# Side-chain swaps in a minibinder against a DUF5919 domain

The target was a DUF5919 domain-containing protein from Micromonospora coxensis, and the sequence used may cover only one domain. Its site comprised several β-strands with neighbouring helices and loops, presenting backbone, hydrophobic side chains and charged groups.

Target sequence: MAELQQRIREGVDVRFLVLNPRSPHVEATAREFMISTVQLREENRLHLRSLIDLRDFSLACEAGSARPGSVAIRLYDAPPRMRSYSFDQPDGTSFFVPYLNRSPSRPLPVFEARNDAAVAQRYLAAIENLWSAPDTVTAEAFLAQDPSYL

Starting binder, 69 residues: RRSIWIFMNGEPLSEAELEFLRALLRRYLSGDDPDDARRRRRRRDPEPVRVYPDSADYVARALAAVRPR

The two are predicted to dock like this:
């Protein structure tokens, strides 16, 4: 969190794509991570709160006439397949961490690729499809429909 | 303009996974990171993918890349 706040002050734009906490896929995901659905739902709530706090931090910097990076948060509704961290598209580097079935955080291979590599472009295009999907909502829209969720 | 796109699914991250994310944020967003010179050399190399058995192996390799001198 502190590292991201500092990068936002420096003008770095941040996007978060996260599974919608109301998605029917949450329960199946909990089974694949071998944790309870109750635990995963609570982790989802705490995680979204942290992301909203980061967005509020960015907005506060902007109001003070700093030139901070933006924070965008979208919630998608499809089966989770991986984590990823992508830097400085289109010229930078991505790290992909595909999930294994019933493998709770035990160790997952990490694949580093330049963003302009053909293999990275396949994964990034799939992530962009989720980001832009009609059933993907902003965190703001989600909270407007469920104001007491946090 | 510098940017990060984080794709996560609300799962709890272990301490090792948090250290991995912290290492990524330090390496790829610092303008004066010594590893930046190595990234530029790899960028000119057409090698498409580098594989790490897990996130701890990435962190260990990142530390070794700073030390060999």
């Amino acid at each position: 969190m502190a590292e991201l706040q500092q990068r936002i002050r420096e003008g770095v734009d941040v996007r978060f794509l996260v599974l919608n906490p109301r998605s029917p896929h949450v329960e199946a995901t909990a089974r694949e991570f071998m944790i309870s659905t109750v635990q995963l739902r609570e982790e989802n709530r705490l995680h979204l709160r942290s992301l909203i706090d980061l967005r509020d931090f960015s907005l506060a910097c902007e109001a003070g006439s700093a030139r901070p990076g933006s924070v965008a948060i979208r919630l998608y509704d499809a089966p989770p397949r991986m984590r990823s961290y992508s830097f400085d598209q289109p010229d930078g580097t991505s790290f992909f961490v595909p999930y294994l079935n019933r493998s709770p955080s035990r160790p997952l291979p990490v694949f580093e690729a330049r963003n302009d590599a053909a293999v990275a472009q396949r994964y990034l295009a799939a992530i962009e499809n989720l980001w832009s999907a009609p059933d993907t909502v902003t965190a703001e829209a989600f909270l407007a429909q469920d104001p007491s969720y946090l | 303009r510098r940017s990060i796109w984080i794709f996560m699914n609300g799962e709890p991250l272990s301490e090792a996974e948090l250290e991995f994310l912290r290492a990524l944020l330090r390496r790829y967003l610092s303008g004066d990171d010594p590893d930046d010179a190595r990234r530029r050399r790899r960028r000119r190399d057409p090698e498409p993918v580098r594989v790490y058995p897990d996130s701890a192996d990435y962190v260990a390799r990142a530390l070794a890349a700073v030390r060999p001198r």

The binder's first strand paired with target backbone on both sides, its first helix lay against an aromatic patch, and its second strand paired with target Val110 and Glu112. All structures, and all gains, losses and unchanged results, were computed rather than measured. Each mutant was made from, and compared with, the current lead, initially the starting binder.

1. Y28F altered the first helix, where binder Tyr28 packed against target Phe87, Thr93 and Phe95 and hydrogen-bonded to Glu112. Predicted binding was essentially unchanged, and the swap was not kept. Phe28 preserved the packing without the hydrogen bond, while binder Arg27 gained a salt bridge to target Glu112. The hydroxyl appeared dispensable.

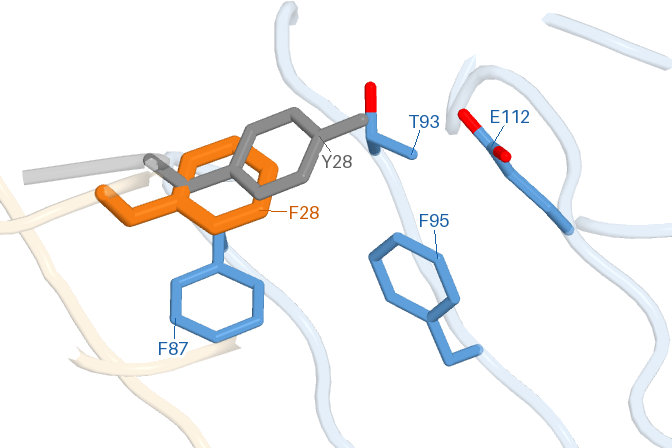
Y28F beside target Phe87, Thr93, Phe95 and Glu112, with the old side chain gray, the new one orange and target residues blue. In every panel, a dashed line is a polar contact in that particular model; the discussion ignores those that don't recur across predictions.

2. W5D replaced a first-strand tryptophan that touched target Arg15, Gln89, Ile127, Glu128 and Trp131 and paired with the Ser86 backbone. Predicted binding was stronger, and this mutant became the current lead. Asp5 kept the backbone pairing, formed a salt bridge with target Arg15 and hydrogen-bonded to Gln89. Complementing these polar groups was probably worth more than the ring's lost packing.

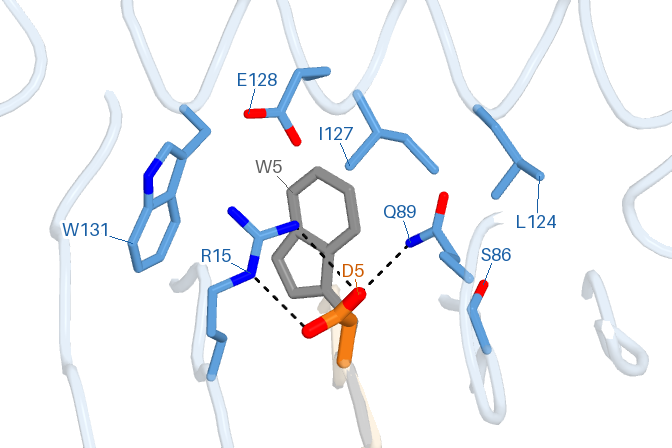
W5D with target Arg15, Ser86, Gln89, Ile127, Glu128 and Trp131.

3. I6R changed the next strand residue, which packed against target Phe16 and Tyr85 and paired with the backbone of Arg15 and Leu17. The result was a predicted loss, and the swap was dropped. Arg6 had the same partners, so lost contacts at this position did not explain it. Placing a charge among aromatic rings, without an acidic partner, was a plausible cost.

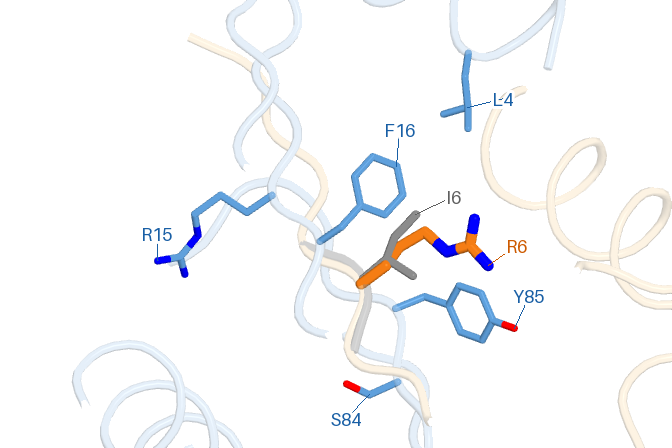
I6R with target Arg15, Phe16 and Tyr85.

4. F7L shrank a strand side chain nestled among target Leu17, Tyr76, Met82, Ile127 and Leu130. Predicted binding was weaker, so the current lead stood. Leu7 retained these neighbours except Leu130, as well as its backbone pairing with target Ser84. Contacts also shifted at several other binder positions, leaving the cause uncertain.

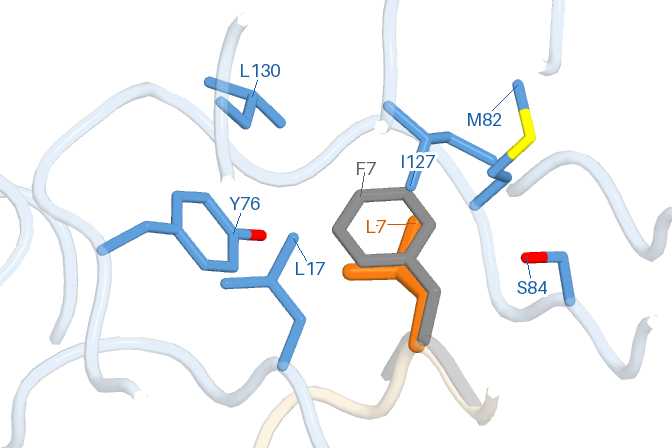
F7L with target Leu17, Tyr76, Met82, Ile127 and Leu130.

5. E17N and L18G were combined in the first helix. Binder Glu17 formed salt bridges with target Arg83 and Arg106, whereas Leu18 only grazed target Met1. The pair gave a predicted loss and was discarded. Asn17 scarcely reached the arginines, and Gly18 made no lasting contact. Either the missing charge or glycine's tendency to destabilize helices could have been responsible.

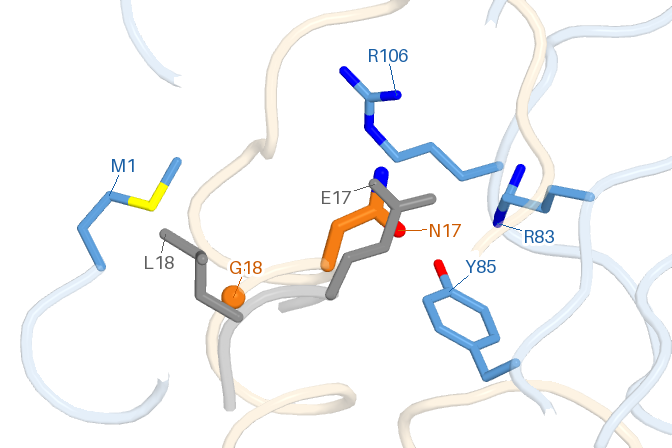
E17N and L18G with target Met1, Arg83 and Arg106.

6. D45N removed a charge from a binder loop residue that had no persistent target contact. Predicted binding held level, and the swap was not adopted. Asn45 likewise found no partner, consistent with a position outside the interface.

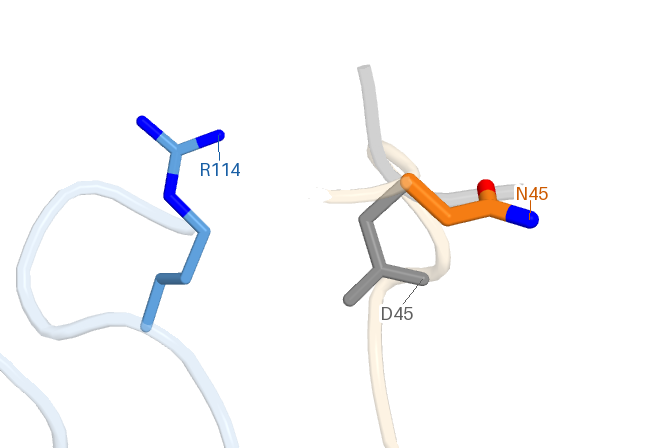
D45N with target Arg114.

7. I4L and E11Q changed the first strand and the following loop. Binder Ile4 packed against target Val14 and Phe87. Binder Glu11 touched target Phe33, Ser105 and His47 and formed a salt bridge with Arg106, but lay near the like-charged Glu43. Together the swaps produced a predicted gain and were carried into the current lead. Leu4 kept the Phe87 contact but not Val14. Gln11 gave up the salt bridge, hydrogen-bonded to target Glu43 and added packing against Leu40. Turning repulsion into a hydrogen bond may have helped, although neither swap was tested alone.

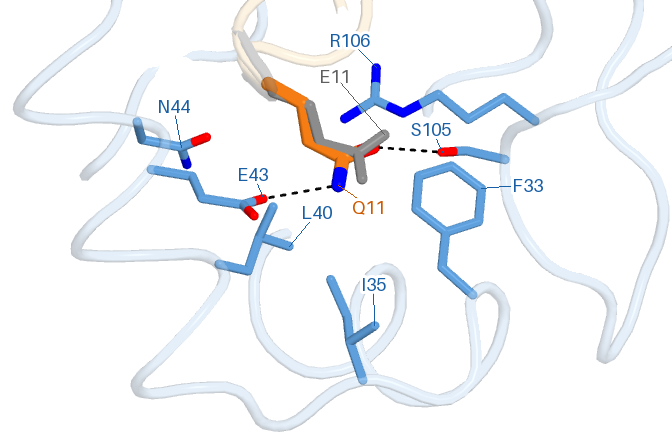
E11Q with target Phe33, Leu40, Glu43, Ser105 and Arg106.

8. S30G and P48A altered two binder loops. Ser30 brushed target Arg7, and Pro48 lightly touched target Glu112, Ala113 and Arg114. Predicted binding became stronger, making this mutant the current lead. Both new residues remained marginal to the interface. Elsewhere, binder Arg22 and Arg44 gained salt bridges to target Glu3 and Glu112, respectively, while binder Arg27 lost its bridge to Glu112. Greater loop freedom may have let neighbouring segments settle, but the two contributions could not be separated.

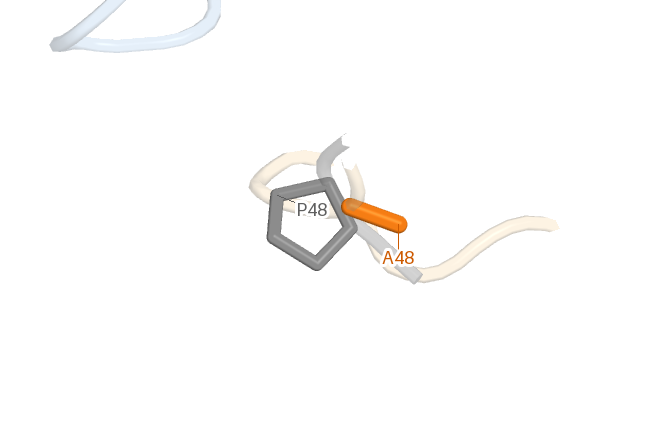
P48A, with no target residue close enough to be drawn.

9. L4W and N9H introduced rings at two positions. Binder Leu4 packed against target Phe87, while binder Asn9 touched target Phe33 and Pro80 and hydrogen-bonded to Tyr99 through both backbone and side chain. A large predicted loss followed, and both swaps were rejected. Trp4 added contacts with target Leu4, Arg7, Val12 and Val14, but binder Leu29 lost its contact with Val12. His9 lost the backbone hydrogen bond to target Tyr99. Crowding by either ring was a possible cause, and additional contacts evidently did not ensure a better fit.

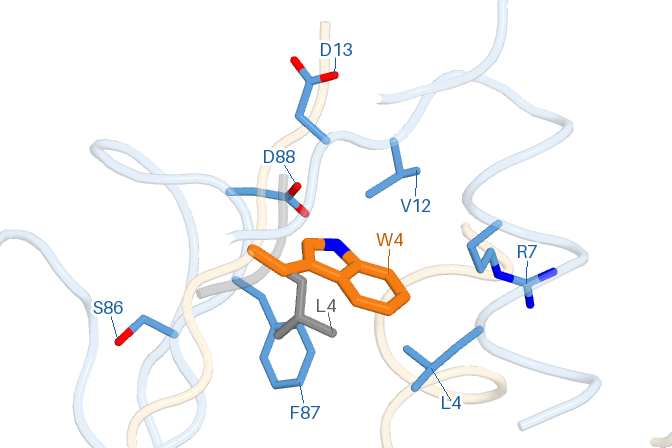
L4W with target Leu4, Arg7, Val12 and Phe87.

10. N9D placed a charge on the loop residue that met target Phe33, Pro80 and Tyr99. The predicted effect was neutral, and the current lead was retained. Asp9 reproduced the packing and the hydrogen bonding to Tyr99, suggesting that a compact polar shape mattered more here than charge.

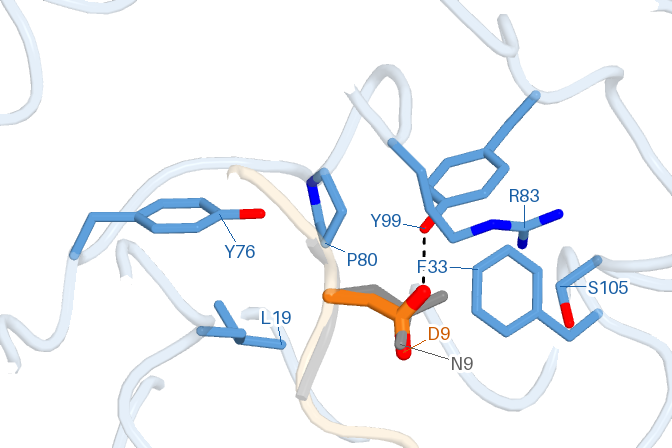
N9D with target Phe33, Pro80 and Tyr99.

11. L21I and S55Y affected the first and third helices. Binder Leu21 rested on target Tyr85, and Ser55 had only slight contact with target Leu108 and Val110. This mutant showed weaker predicted binding and was set aside. Ile21 still touched Tyr85, while Tyr55 hydrogen-bonded to target Arg83 and Tyr85 and also packed against Val97 and Val110. Binder Leu24, however, lost its contact with Tyr85. The added ring or the β-branched isoleucine may have disturbed the first helix's seating.

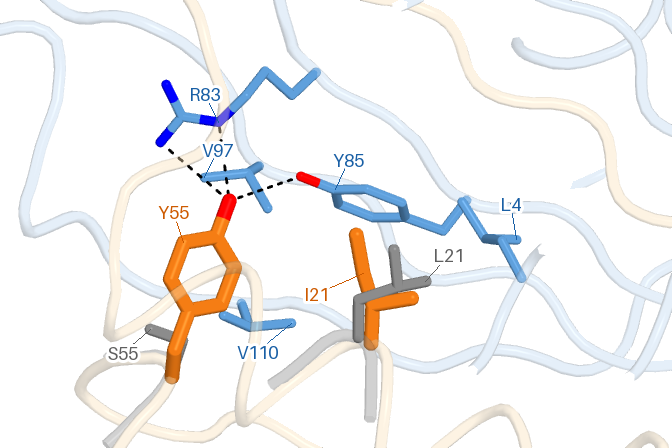
L21I and S55Y with target Arg83, Tyr85, Val97 and Val110.

12. S3R lengthened a first-strand residue that hydrogen-bonded to target Asp88 through backbone and hydroxyl. No clear change in predicted binding emerged, and the swap was not kept. Arg3 preserved the backbone bonds and packed against Asp88, but lay near the like-charged target Arg15. The position seemed to depend mainly on its backbone.

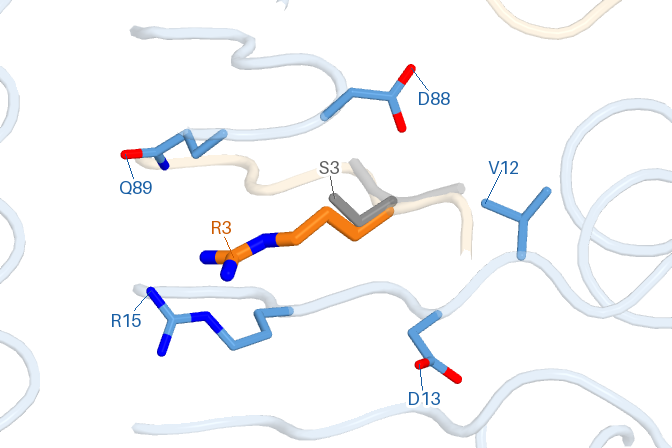
S3R with target Asp13, Arg15 and Asp88.

13. F7L was tried again on the current lead, where binder Phe7 still touched target Leu17, Tyr76, Met82, Ile127 and Leu130. This time predicted binding was about the same, and Phe7 stayed. Leu7 again lost only Leu130 among its own contacts. That contact therefore could not by itself explain the predicted loss in mutant 4, which may have depended on the surrounding sequence.

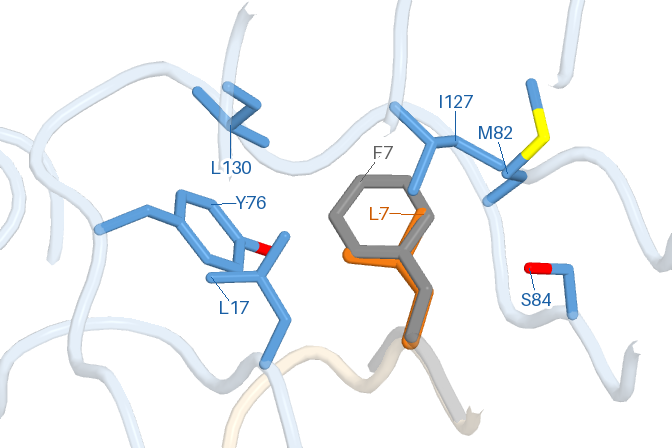
F7L with target Leu17, Tyr76, Met82, Ile127 and Leu130.

14. F7Y and E17D modified the ring in that same hydrophobic pocket and the acid bridging target Arg83 and Arg106. The pair left predicted binding level and was not carried forward. Tyr7 kept the pocket contacts and added a hydrogen bond to the target Arg81 backbone. The shorter Asp17 maintained both salt bridges, consistent with negative charge being the useful feature there.

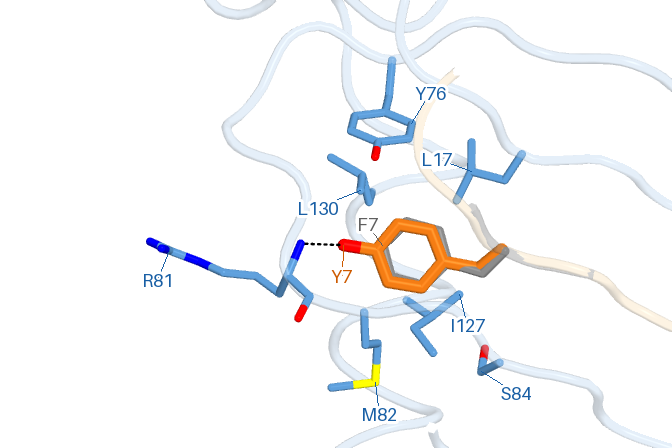
F7Y with target Leu17, Tyr76, Arg81, Met82, Ile127 and Leu130.

15. F7S removed the ring that contacted target Leu17, Tyr76, Met82, Ile127 and Leu130. Predicted binding showed little difference, and the current lead was unchanged. Ser7 packed only against Leu17, but kept the backbone pairing with target Ser84 and added a side-chain hydrogen bond to it. Binder Met8 also gained backbone pairing with target Leu19. These bonds may have compensated, so filling the pocket did not appear essential.

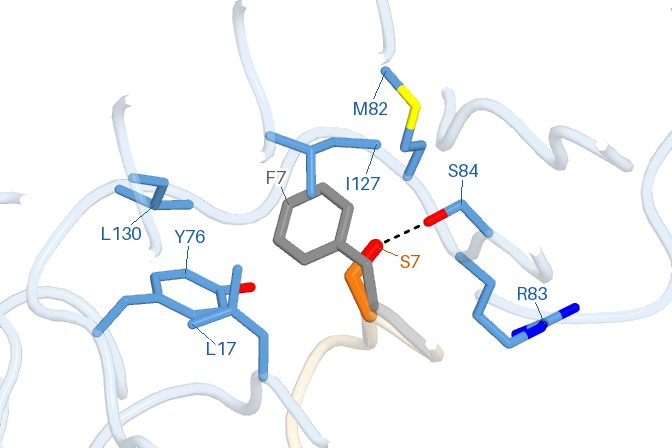
F7S with target Leu17, Tyr76, Met82, Ser84, Ile127 and Leu130.

16. S3R and M8S changed both ends of the first strand. Binder Ser3 hydrogen-bonded to target Asp88, while Met8 packed against target Val18 and His47 and made backbone bonds to Leu17 and Tyr76. Neither a predicted gain nor a loss resulted, and the swaps were not adopted. Arg3 kept its backbone bonds. Ser8 lost the methionine's packing, but touched target Arg83 and extended the pairing to Leu19, which may have offset that cost.

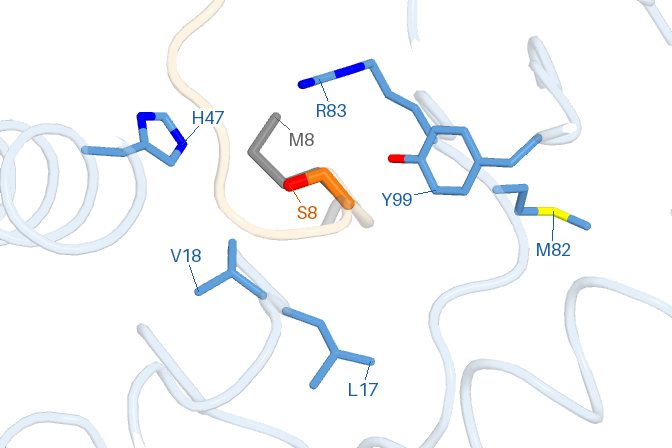
M8S with target Leu17, Val18, His47 and Arg83.

The best design overall was mutant 8, carrying I4L, W5D, E11Q, S30G and P48A. Its predicted binding was far stronger than that of the starting binder, and its interface was modelled with confidence.

Final binder: RRSLDIFMNGQPLSEAELEFLRALLRRYLGGDDPDDARRRRRRRDPEAVRVYPDSADYVARALAAVRPR

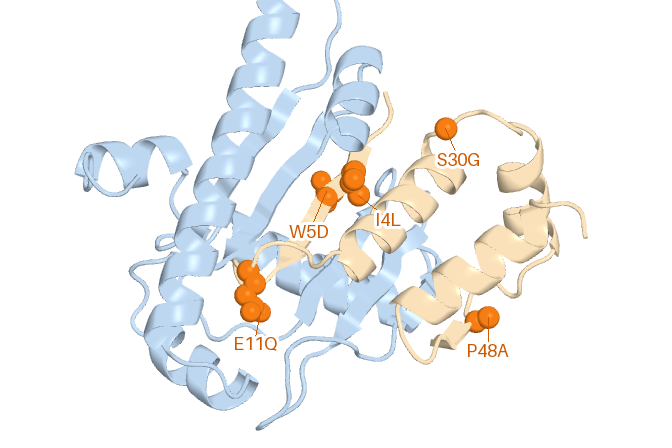
The whole final complex, with the target pale blue, the binder pale orange and side chains differing from the start shown as orange spheres.

The predictions favored a binder whose residues 2–8 paired with target backbone along Asp13–Leu17 and Ser84–Asp88, supported by a second strand at Val110 and Glu112. On the first strand, they favored aspartate at position 5, facing target Arg15 and Gln89, and a hydrophobic residue over arginine at position 6. Positions 3, 7 and 8 were more tolerant, although leucine at 7 gave mixed results. Binder Phe20, Leu21, Leu24, Tyr28 and Leu29 covered the patch around target Tyr85, Phe87 and Phe95, and asparagine or aspartate suited position 9 beside target Tyr99.

Evidence from paired swaps was less certain. It favored an aliphatic residue at 4, neutral glutamine at 11 near target Glu43, an acid at 17 for target Arg83 and Arg106, and small loop residues at 30 and 48. The combinations to avoid, by these predictions, were L4W with N9H above all, followed by E17N with L18G and L21I with S55Y.